The target is PemK, a bacterial growth inhibitor and the toxin of a toxin–antitoxin pair. Its sequence is: MHKVGDIVLTPFPFTDLSGNKVRPALILGVQGGGDDVAVCFISSIPKNKSHKFDILIDSKDSYFPKTGLKLKSVIKATKIATLDKIVMLGKIGELDDKTMGKVKNVLKTYFEI

The starting binder is an 80-residue minibinder: DRFLYEVMSKLLSGEPKKSEEAINMLKRRGLSSDFIKEVESLAKKLQKVGGYDIPPEYVRQLRNIKGKLRKFLEEEAANQ

Structure prediction before any mutation:
């Protein structure tokens, strides 16, 4: 049921020992037959800047409501983690195919593939 | 696995109509009335949340409900 392009709420790994603080994350990869999911994290507007690998999710975009996000956000494409499915609370939305294509291209450049 | 994901996702939407769909799914699956009341109470609280910055107390309740539902489904499968 977890699918590449899904936007989920999940606890912060390594920064929230209680597990009760959650953030949006984008599913990048799903292992068939396993419990692990690769994600990157989504941030609301950072303080000053975006990195060249960051991808804007603009609240003015007609697709924005389908993302389930409430504020203009940034996909931190290189902030990647492998998470157990059981840790995730659930899906809040999904990314459109065009923006997902941008994420894939950024990752190809980042990983030099 | 699919059932659990769909129920949790509908509750997380914070939309009254989707929360009602999740409740009906639980009723059709045969979850206890006490559990369904617990889920209804949390769903109403989630409808008042203005974004995905969910209060930690509600996150804890969501995790608890998810755990109870997963256990129910595991026991259901074991009794087949």
């Amino acid at each position: 049921m977890h699918k590449v392009g899904d936007i989920v709420l999940t606890p912060f790994p390594f920064t929230d020992l209680s597990g009760n603080k959650v953030r949006p994350a984008l599913i990048l990869g799903v292992q068939g037959g396993g419990d692990d999911v690769a994600v990157c994290f989504i941030s609301s507007i950072p303080k000053n800047k975006s990195h060249k690998f960051d991808i804007l999710i603009d609240s003015k975009d007609s697709y924005f409501p389908k993302t389930g996000l409430k504020l203009k956000s940034v996909i931190k494409a290189t902030k990647i983690a492998t998470l157990d499915k059981i840790v995730m609370l659930g899906k809040i939305g999904e990314l459109d195919d065009k923006t997902m294509g941008k994420v894939k291209n950024v990752l190809k450049t980042y990983f030099e593939i | 696995d699919r059932f659990l994901y769909e129920v949790m996702s509908k509750l997380l939407s914070g939309e009254p109509k989707k929360s009602e769909e999740a409740i009906n799914m639980l009723k059709r699956r045969g979850l206890s009335s006490d559990f369904i009341k617990e889920v209804e109470s949390l769903a109403k609280k989630l409808q008042k949340v203005g974004g995905y910055d969910i209060p930690p107390e509600y996150v804890r309740q969501l995790r608890n409900i998810k755990g109870k539902l997963r256990k129910f489904l595991e026991e259901e499968a074991a009794n087949q």

The site on PemK combines strand residues (L9, P11, V22, P24 and L89 to I92), the helical I86 and V87, and loops bearing M1, N20 and G68 to K70. The binder meets it with helix 1, helix 4 and the loop carrying Y52. All structures and changes in binding described here are computed, and none has been measured. Each candidate is made from, and compared with, the best design so far, called the parent.

The M8V+R60S candidate's predicted grip on the target is about as tight as the parent's. Binder position 8, in helix 1, only grazes the target either way, and position 60, in helix 4, gives up a faint contact with target N20. Neither original side chain seems to contribute much, and the parent stays.

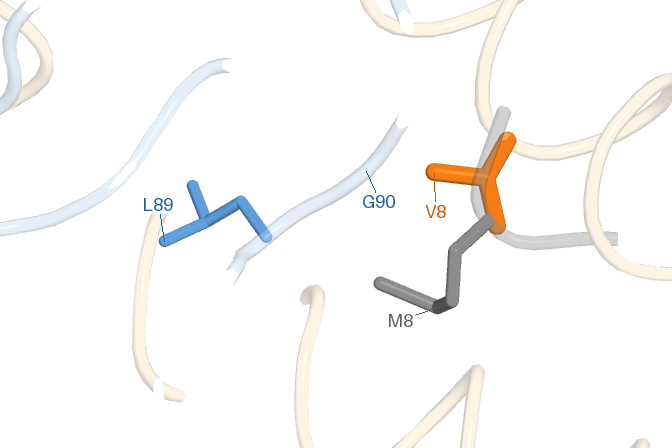
M8V beside target L89 and G90, with the old side chain gray, the new one orange and target residues blue. In every panel, a dashed line is a polar contact in that particular model; a bond that most other predictions lack is treated as absent in the text.

Assuming the binder acquires Y5F+R60P, the complex is predicted to be less stable. The parent's Y5, in helix 1, lies against target M1, H2, G90 and K91 and hydrogen-bonds to D6. The candidate cannot be placed reliably. Proline may disrupt helix 4, but its effect cannot be separated from that of Y5F.

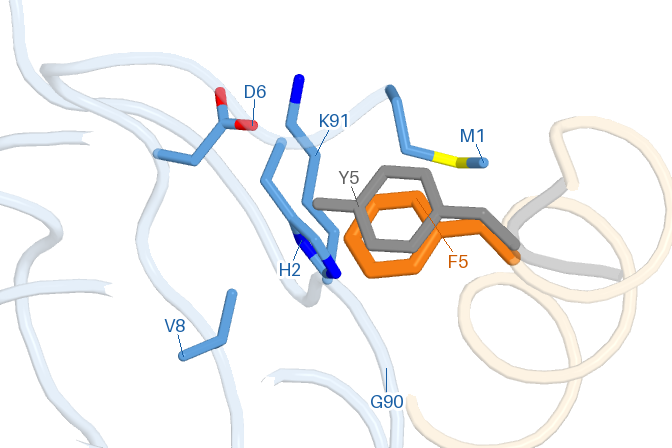
Y5F near target M1, H2, D6 and K91.

L12W+R60H is expected to weaken the complex greatly. Binder L12, in helix 1, rests on target L89 and G90. No dependable bound structure emerges, but tryptophan may be too bulky to sit against this strand; histidine's share is unknown.

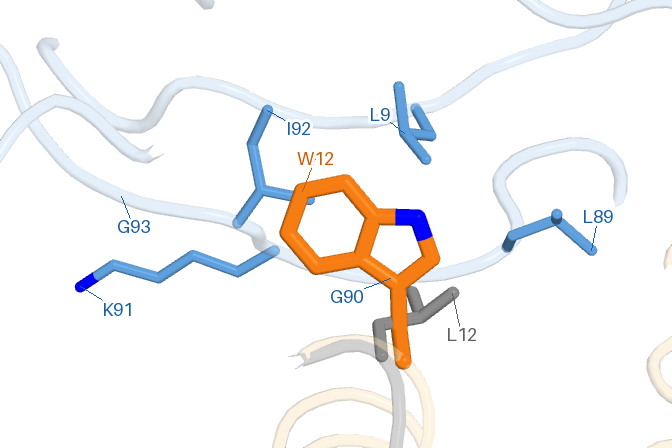
L12W, laid onto the parent's pose, near target L9, L89, G90 and I92.

After R70K, the predicted affinity is lower. Binder R70, in helix 4, lies against target I86. Lysine keeps the charge and might lack the reach, though the candidate's placement is too uncertain to tell.

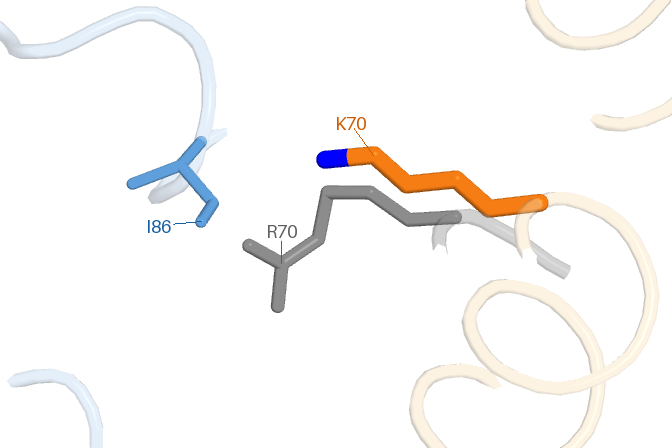
R70K beside target I86.

The G51S+R63Y candidate's modelled grip is tighter. In the binder's loop, G51 only brushes target K70, whereas S51 hydrogen-bonds to the backbone of target G68. In helix 4, R63 contacts target G19, whereas Y63 covers target V22 and L89 and hydrogen-bonds to the V87 backbone. A ring tipped with a hydroxyl plausibly suits a hydrophobic patch edged by exposed backbone. Either mutation could be responsible, and both pass into the new parent.

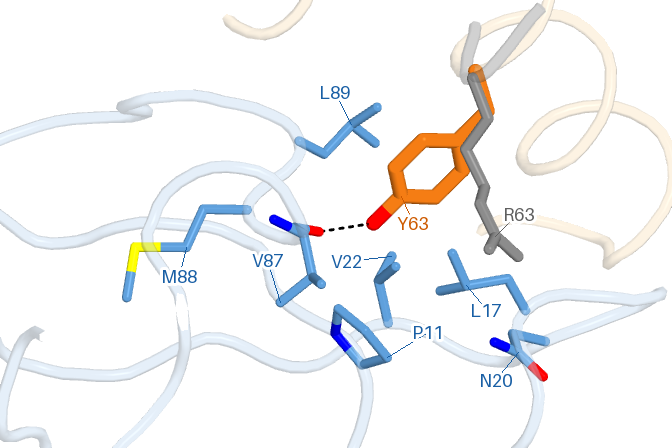
R63Y among target V22, V87 and L89.

With Y52N+Y63V, the complex is expected to be less stable. Binder Y52 spreads across target P24, I42 to S44, L69 and L71. N52 hydrogen-bonds to target K70 and S73, but of that packing it keeps only L69. Binder V63 scarcely reaches target L89. Losing the rings probably leaves hydrophobic surface uncovered.

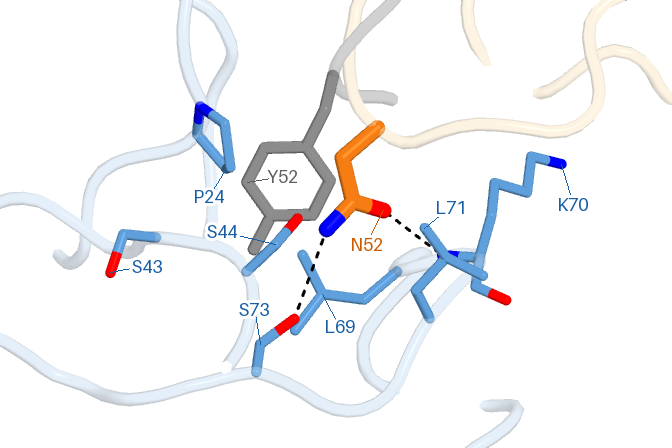
Y52N near target P24, L69, K70 and S73.

D1F+L12Y is predicted to weaken the complex severely. Binder D1, at the chain's start, has no lasting target contact, while L12 sits against target L89, G90 and I92. Crowding at position 12 is thus the likelier cause, although there is no trustworthy model of this complex.

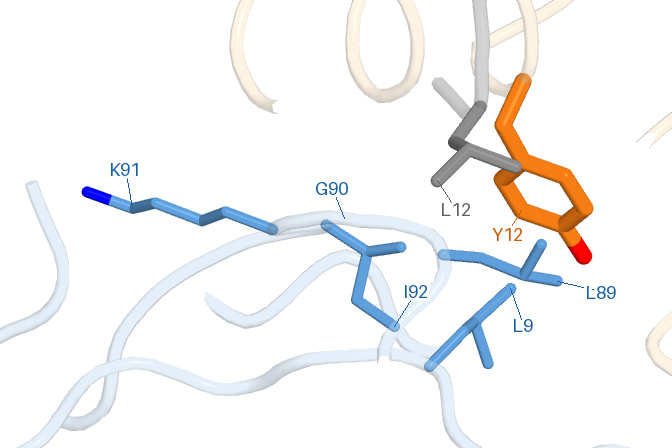
L12Y near target L89, G90 and I92.

After L12H, the computed affinity is far lower. The new contacts are unresolved, but this single mutation isolates position 12. A polar, flat ring is presumably a poor substitute for leucine against target L89 and I92.

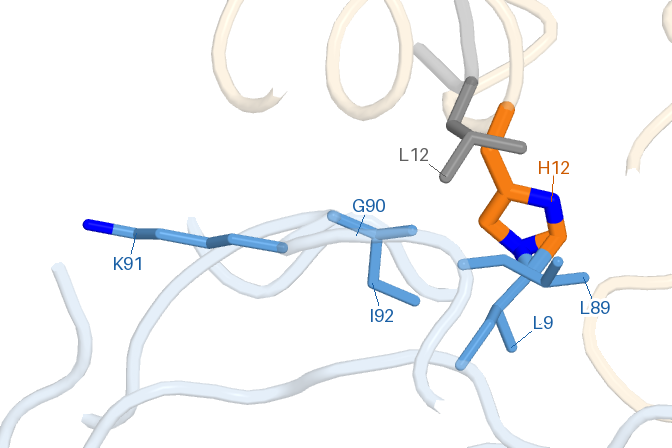
L12H near target L9, L89 and I92.

The S9Q+L12W candidate's predicted grip is far looser. Binder S9, a helical turn from L12, hydrogen-bonds to the backbone of target K91. The candidate's position is uncertain, but larger side chains at both sites could push helix 1 off the strand.

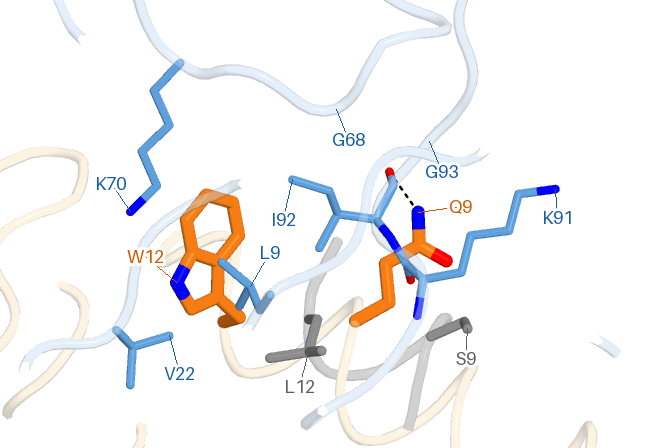
S9Q+L12W near target L9, K70, K91 and I92.

Assuming the binder acquires Y5E, the modelled complex is more stable. E5 keeps the packing against target M1 but gives up tyrosine's contacts with H2, D6 and K91. Meanwhile, binder K66 moves a hydrogen bond from the backbone of target I86 to that of L89. These contacts do not readily explain the gain, though glutamate's charge may complement the nearby target K91. Y5E is carried forward.

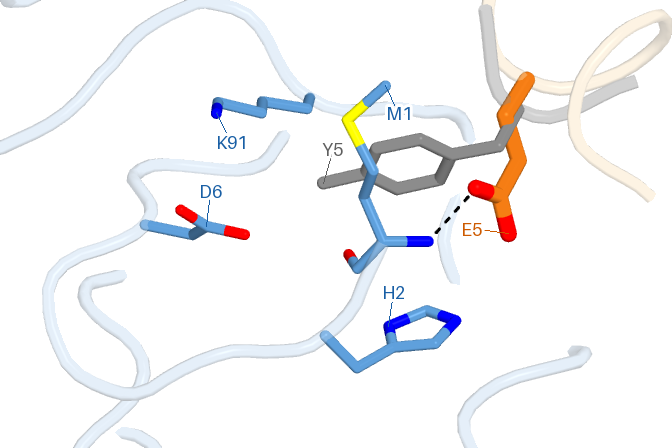
Y5E near target M1, H2, D6 and K91.

Y63K is expected to weaken the complex greatly. Lysine hydrogen-bonds to target N20, abandoning tyrosine's packing against P11, V22 and L89 and its bond to the V87 backbone. Binder K66 also loses its bond to target L89. The new polar contact apparently cannot replace the ring.

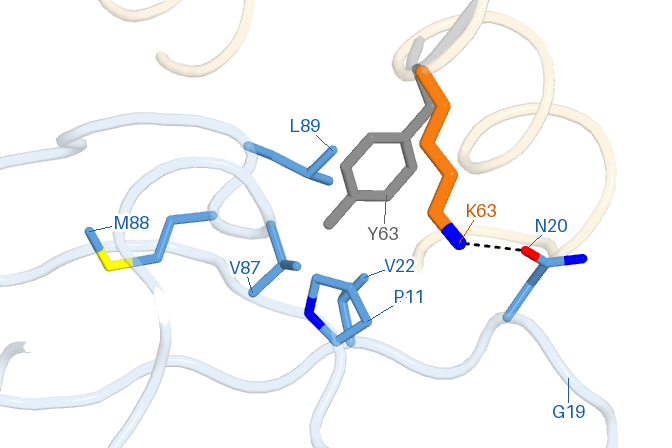
Y63K among target P11, N20, V22 and L89.

After L12F+Y63F, the predicted affinity is far lower. Phenylalanine adds bulk at binder position 12, and at 63 it lacks the hydroxyl needed to bond to target V87. With no reliable bound structure and both changes made together, the cost of losing that hydroxyl remains unknown.

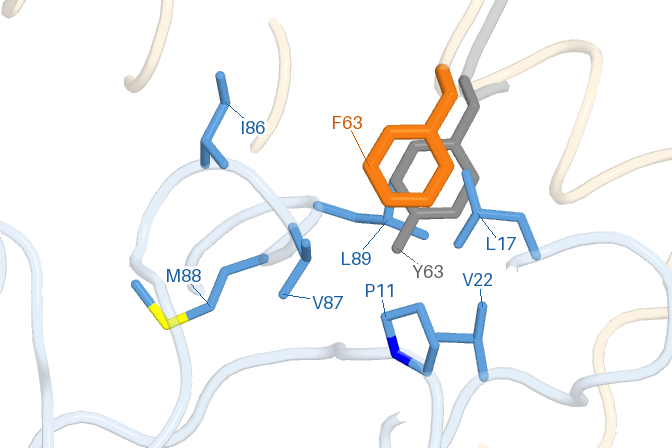
Y63F among target P11, V22, V87 and L89.

The L12H+V59H candidate's computed grip is far looser. The parent's V59, in helix 4, rests against target N20 and V22, and neither histidine can be located with confidence. L12H alone was already very damaging, so little can be concluded about position 59.

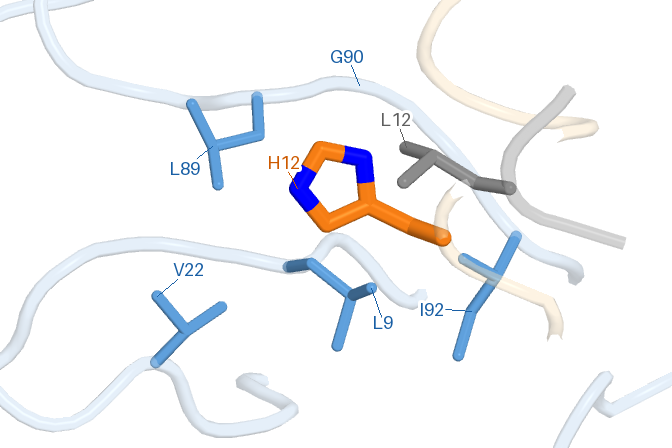
L12H near target L9, V22, L89 and I92.

With Y63V alone, the complex is predicted to be much less stable. Valine merely brushes target L89, losing tyrosine's contacts with P11, V22 and V87. Together with Y63K, this suggests that the position needs a broad ring, since neither hydrophobicity nor length suffices alone.

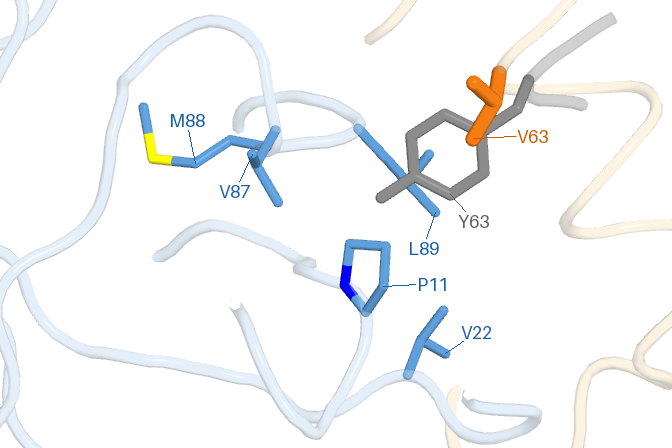
Y63V among target P11, V22, V87 and L89.

I54L+R60D is expected to strengthen the complex. Binder loop position 54 skims target L9 and V22 before and after, while D60 hydrogen-bonds to target N20, which arginine only grazed. Binder Y52 also shifts its contacts from target S43, S44 and S73 toward L9, G68 and K70. The gain may come from the aspartate's bond, the resettled loop or both, and this candidate becomes the parent.

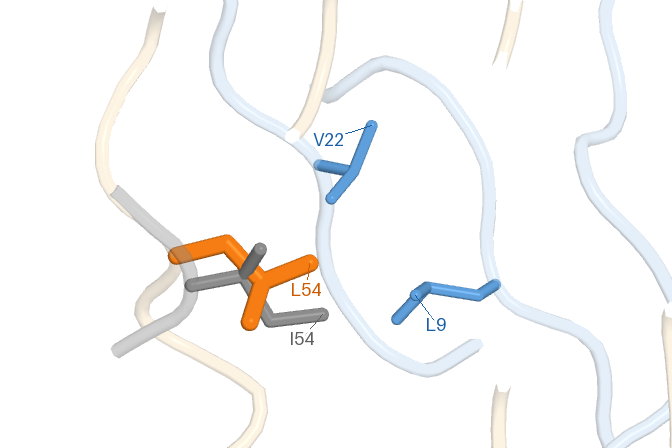
I54L beside target L9 and V22.

After L12S+D60M, the modelled affinity is far lower. Binder L12 fills the space against target L9, L89, G90 and I92, whereas the small, polar serine hardly reaches L9 and L89. M60 forfeits the hydrogen bond to target N20. Both losses may contribute.

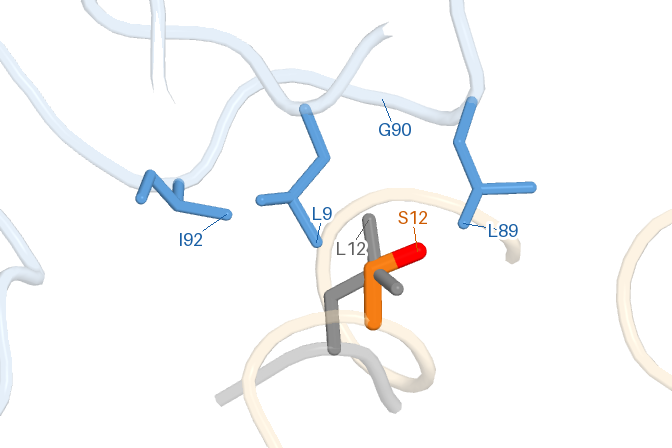
L12S near target L9, L89, G90 and I92.

The best design of the series carries Y5E+G51S+I54L+R60D+R63Y. Its interface is modelled with confidence, and it is predicted to bind far better than the start: DRFLEEVMSKLLSGEPKKSEEAINMLKRRGLSSDFIKEVESLAKKLQKVGSYDLPPEYVDQLYNIKGKLRKFLEEEAANQ

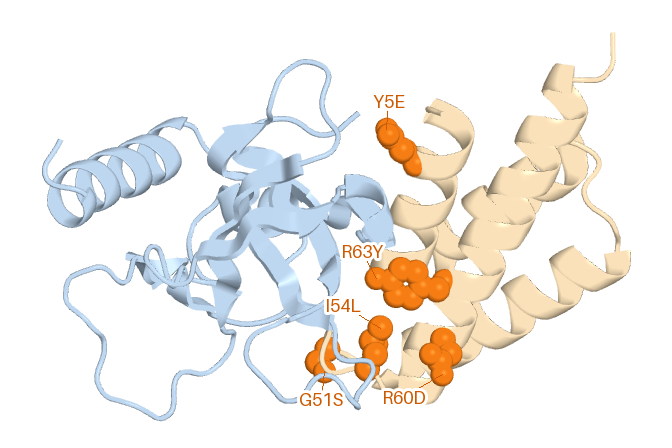
The final complex, with PemK pale blue, the binder pale orange and the side chains that differ from the start as orange spheres.

The predictions favor a binder that covers PemK's hydrophobic strands around L89 from both helices, with leucine at binder position 12 and tyrosine at 63. Binder Y52, V59 and L62 extend this packing, although their individual contributions are not isolated. Around it, binder S9, S13 and K66 hydrogen-bond to the target. Glutamate is preferred to tyrosine at position 5, and arginine to lysine at 70. S51, L54 and D60 are favored too, though each is tested only as part of a pair.

The predictions argue most strongly against replacing L12, since every candidate with a ring or a serine there fares far worse, and against trading Y63 for lysine or valine. More tentatively, they discourage shrinking Y52 or placing proline in helix 4.